# Designing a minibinder for a Pantoea TetR/AcrR family regulator

A phenylalanine near the N terminus stands out in this site on a TetR/AcrR family transcriptional regulator from Pantoea, amid aliphatic and charged neighbours. A 63-residue helical minibinder sits against it.

Target sequence: MKVDSFKDLIKKAALNLFKEKGLNNVSTRDLNARLNISRSHMYHYYSNWEELKLDAIKKLLDDDVNDYFLKKKESDTGKVSEELLYFLDYLLPDAPSSHWILYLEIWPLSARDQRYADLIHANLLQWNEIVEDIITRGIEAGEFTSANSQVSARQIAAVLDGYSSMIILDYSEEKRALFLKEIFDFSLQVLR

Starting binder: MTHTERLEEAFEIARERGSQEGVEAVFDTALAALASMTSEEEKDEFIRAFLRNARDYNERMAQ

All structures and binding effects here come from computation, not measurement. Each variant makes one change to the working design, the best binder so far.

## Valine in place of Ile47

The binder's Ile47, on helix 3, packs against the target's Phe6. Valine here leaves the predicted hold on the target far looser. It still touches Phe6, but the binder's Phe50 loses contact with the target's Val3. The shorter side chain may support this hydrophobic cluster less well, and Ile47 stays.

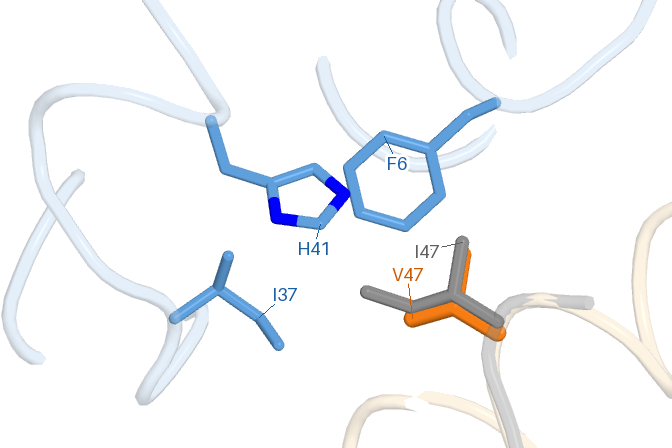
Valine in place of Ile47 near target Phe6, Ile37 and His41, with the old side chain gray, the new one orange and target residues blue. Each close-up shows one of several predicted models, with close polar atoms joined by dashes; a bond that most other predictions lack is treated as absent in the text.

## Arginine in place of Gln20

Gln20, on binder helix 2, rests against the target's Met1 and Asp67. Swapped into the working design, arginine greatly boosts predicted binding. It lies along target Asp63, Asp64 and Asp67 and forms salt bridges with Asp64 and Asp67, while binder Phe50 gains contact with target Phe6. A long, positive side chain probably suits this acidic patch. The change is carried forward.

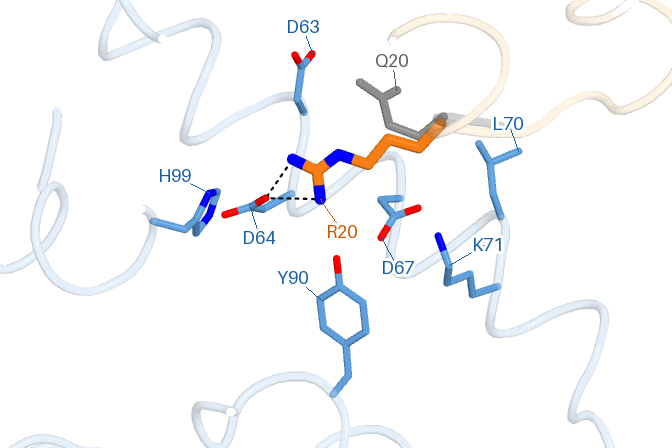
Arginine in place of Gln20, with target Asp63, Asp64 and Asp67.

## Lysine in place of Arg20

The binder's Arg20 pairs with the target's Asp64 and Asp67. Lysine weakens predicted binding. It keeps the salt bridge to Asp64 but only packs against Asp67, suggesting that its compact amine cannot span the carboxylates as arginine's broad guanidinium does. Arg20 stays.

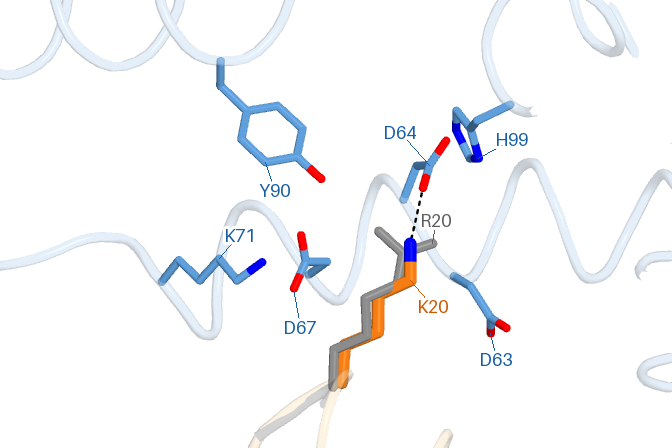
Lysine in place of Arg20, with target Asp63, Asp64 and Asp67.

## Lysine in place of Leu51

Leu51, on binder helix 3, touches the target's Ser5 and Phe6. With lysine, the modelled hold is tighter. The new side chain gives up Ser5, keeps Phe6, and both packs against and hydrogen-bonds to target Tyr45. Its carbon chain likely stands in for leucine while its tip adds a polar contact. Lys51 joins the working design.

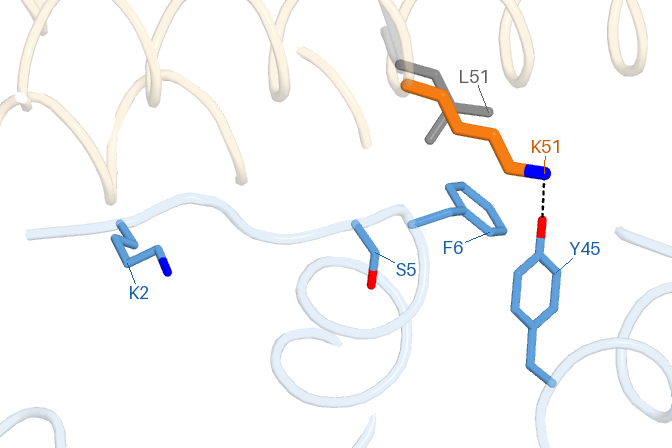
Lysine in place of Leu51, with target Ser5, Phe6 and Tyr45.

## Lysine in place of Glu21

The binder's Glu21, on helix 2, forms a salt bridge with target Lys71 but also lies near the like-charged Asp67. The change to lysine impairs predicted binding. Lysine finds no steady partner on the target, so losing the salt bridge appears to outweigh any relief from repulsion. Glu21 is kept.

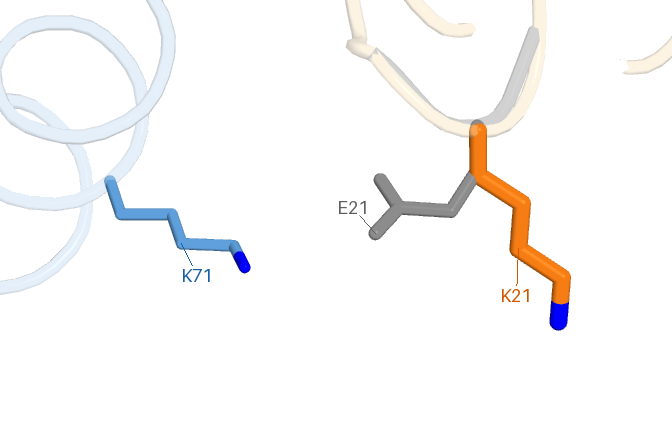
Lysine in place of Glu21, with target Lys71.

## Lysine in place of Phe27

Phe27, midway along binder helix 2, contacts the target's Val3, Asp8, Leu9, Lys12 and Lys59. Lysine sharply weakens predicted binding. The model cannot place this variant with confidence, so its contacts are unknown. Plausibly, a positive charge fits badly on a partly hydrophobic surface flanked by lysines. Phe27 remains.

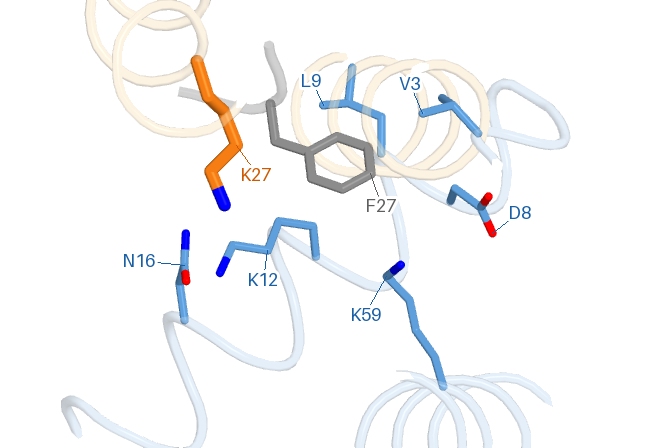
Lysine in place of Phe27, laid onto the earlier design's pose, with target Val3, Asp8, Leu9, Lys12 and Lys59.

## Threonine in place of Val23

The binder's Val23, on helix 2, sits against target Met1 and Val3. Threonine leaves the predicted hold about as it was. It touches only Met1, and binder Arg20 gains a hydrogen bond to the backbone of target Asp63. The position seems to tolerate a polar residue of similar shape, but the working design keeps valine.

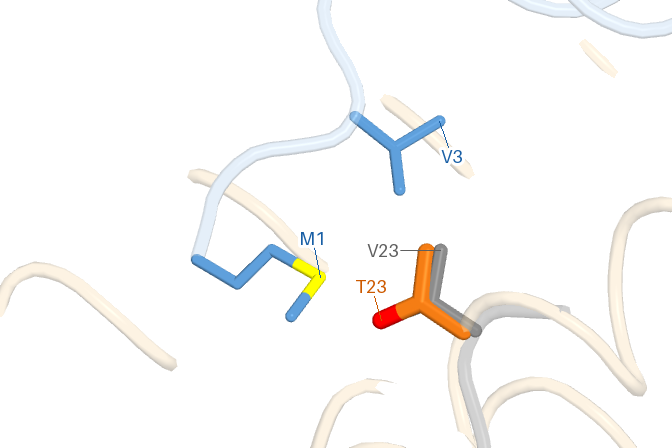
Threonine in place of Val23, with target Met1 and Val3.

## Arginine in place of Leu31

Leu31, on binder helix 2, packs against the target's Leu9 and Ala13. Arginine severely impairs modelled binding. It leaves those residues and lies against target Arg34 instead. Trading hydrophobic packing for a like-charged neighbour probably explains the drop, and Leu31 stays.

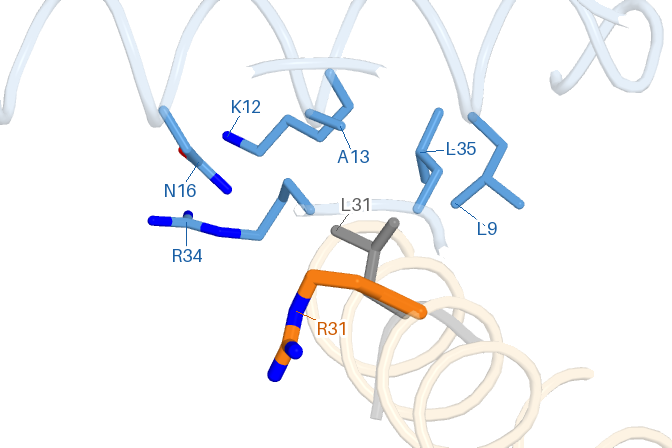
Arginine in place of Leu31, with target Leu9, Ala13 and Arg34.

## Histidine in place of Arg20

In the working design, Arg20 touches target Met1 alongside its salt bridges to Asp64 and Asp67. Histidine weakens predicted binding. It contacts target Met1, Asp63 and Asp67 without any salt bridge, presumably because it is shorter and mostly uncharged. Arginine is retained.

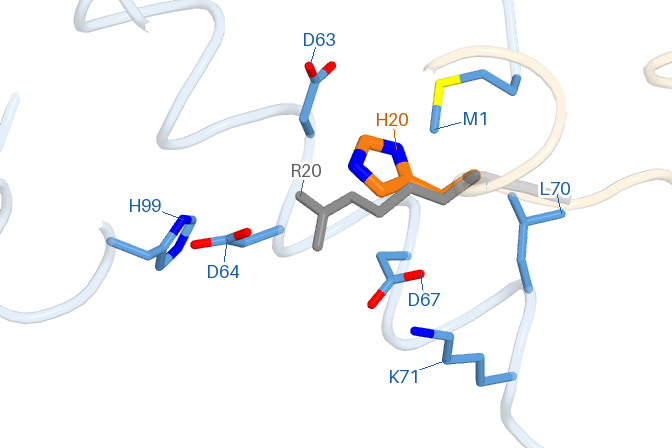
Histidine in place of Arg20, with target Met1, Asp63, Asp64 and Asp67.

## Arginine in place of Glu21

The binder's Glu21 pairs with target Lys71, close to Asp67. Arginine loosens the computed hold. Like lysine, it makes no lasting target contact, and binder Glu24 also stops packing on target Lys12. Both reversals suggest that Lys71 is the partner that matters here, so Glu21 stays.

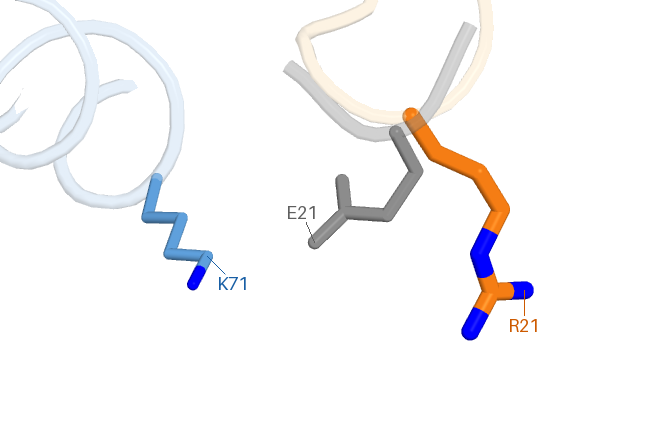
Arginine in place of Glu21, with target Lys71.

## Glutamate in place of Phe27

The binder's Phe27 covers target Val3, Asp8, Leu9, Lys12 and Lys59. Swapping in glutamate impairs predicted binding. It forms a salt bridge with Lys59 and still touches Leu9 and Lys12, but loses Val3 and Asp8. Binder Glu24 also loses its salt bridge to Lys12. The new ion pair apparently cannot repay these losses, and Phe27 is kept.

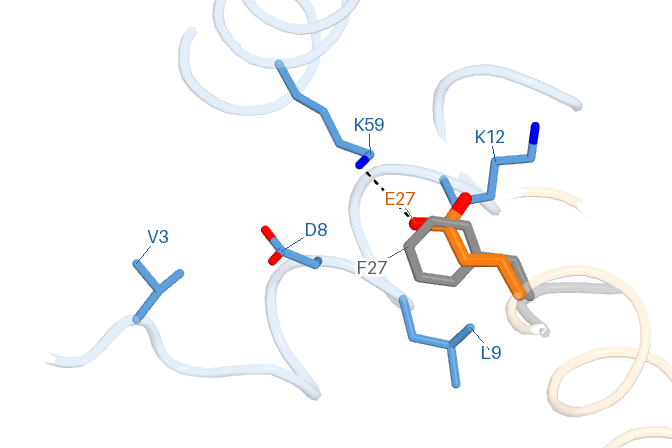
Glutamate in place of Phe27, with target Val3, Asp8, Leu9, Lys12 and Lys59.

## Methionine in place of Leu31

The binder's Leu31 rests on target Leu9 and Ala13. Methionine has essentially no effect on predicted binding. It touches the same residues, suggesting that hydrophobic character matters more here than exact shape. The working design keeps leucine.

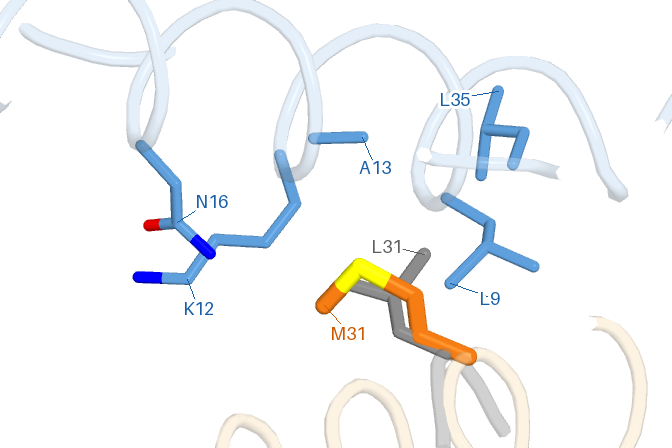
Methionine in place of Leu31, with target Leu9 and Ala13.

## Lysine in place of Arg20, with Lys51 present

The binder's Arg20 touches target Met1 and bridges Asp64 and Asp67. Lysine, now tried alongside Lys51, leaves the predicted hold looser. It packs against Met1 and Asp67 but pairs only with Asp64, again implying that positive charge alone does not match arginine. Arg20 stays.

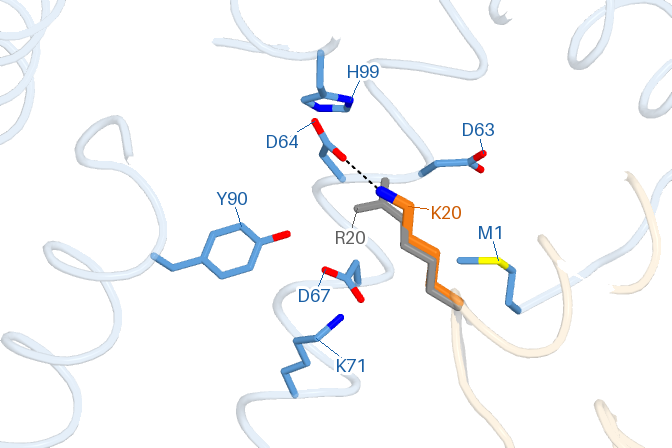
Lysine in place of Arg20, with target Met1, Asp64 and Asp67.

## Glutamate in place of Phe50

Phe50, on binder helix 3, lies against the target's Val3, Ser5, Phe6 and Leu9. Glutamate impairs modelled binding. It touches only Phe6, hydrogen-bonding to its backbone, which is probably a poor exchange for the ring's broad nonpolar packing. Phe50 remains.

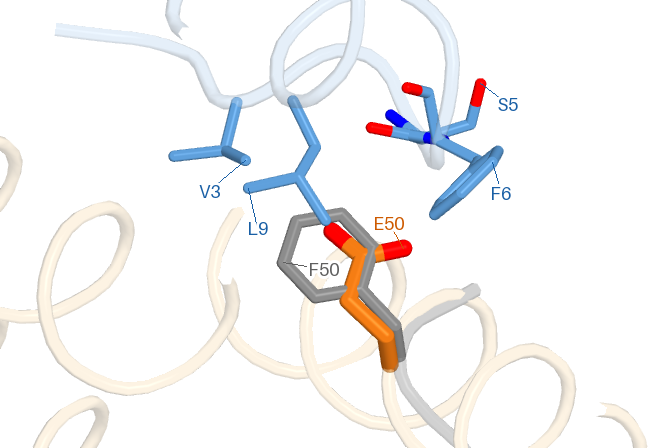
Glutamate in place of Phe50, with target Val3, Ser5, Phe6 and Leu9.

## Methionine in place of Phe27

The binder's Phe27 reaches target Val3, Asp8, Leu9, Lys12 and Lys59. Methionine has little or no effect on predicted binding. It keeps all of these except Lys59. Set beside the charged replacements, this suggests a need for nonpolar bulk that does not have to be aromatic. Phe27 stays.

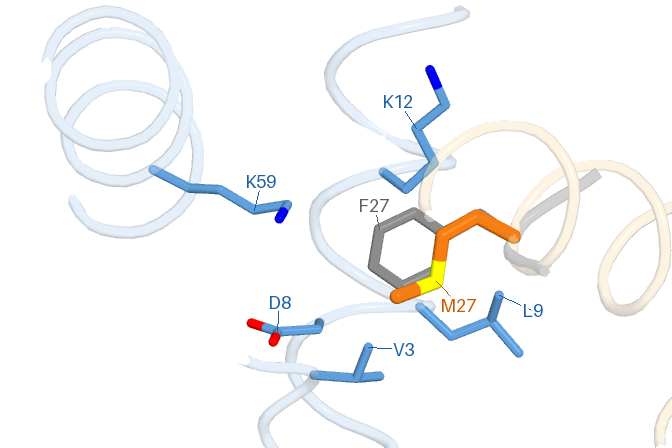
Methionine in place of Phe27, with target Val3, Asp8, Leu9, Lys12 and Lys59.

## The resulting design

The best design carries arginine in place of Gln20 and lysine in place of Leu51. It is predicted to bind far better than the starting binder, with a confidently modelled interface.

Final binder: MTHTERLEEAFEIARERGSREGVEAVFDTALAALASMTSEEEKDEFIRAFKRNARDYNERMAQ

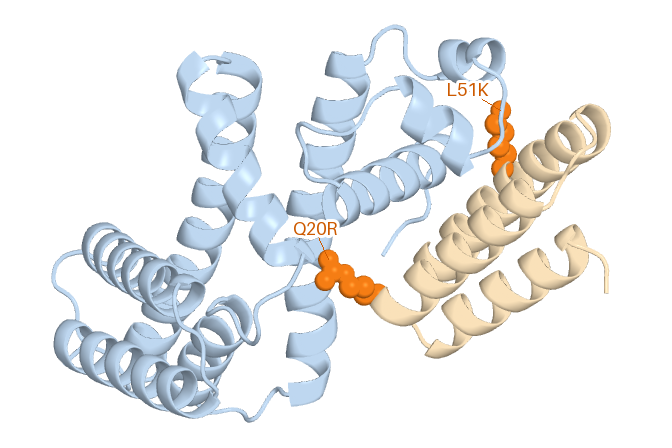
The whole final complex, with the target pale blue, the binder pale orange and the changed side chains as orange spheres.

## What this target wants from a binder

The predictions favor nonpolar cover over the target's Val3, Phe6, Leu9 and Ala13. On the binder, that means phenylalanine or methionine at 27, leucine or methionine at 31, isoleucine at 47 and phenylalanine at 50. Position 23 accepts valine or threonine.

Around this core, they favor binder Arg20 against target Asp64 and Asp67, binder Glu21 against target Lys71, and binder Lys51 reaching target Tyr45. The changes to avoid, by these predictions, are charged residues at 27, arginine at 31, glutamate at 50, shortening Ile47 to valine, reversing the charge at 21, and lysine or histidine in place of Arg20.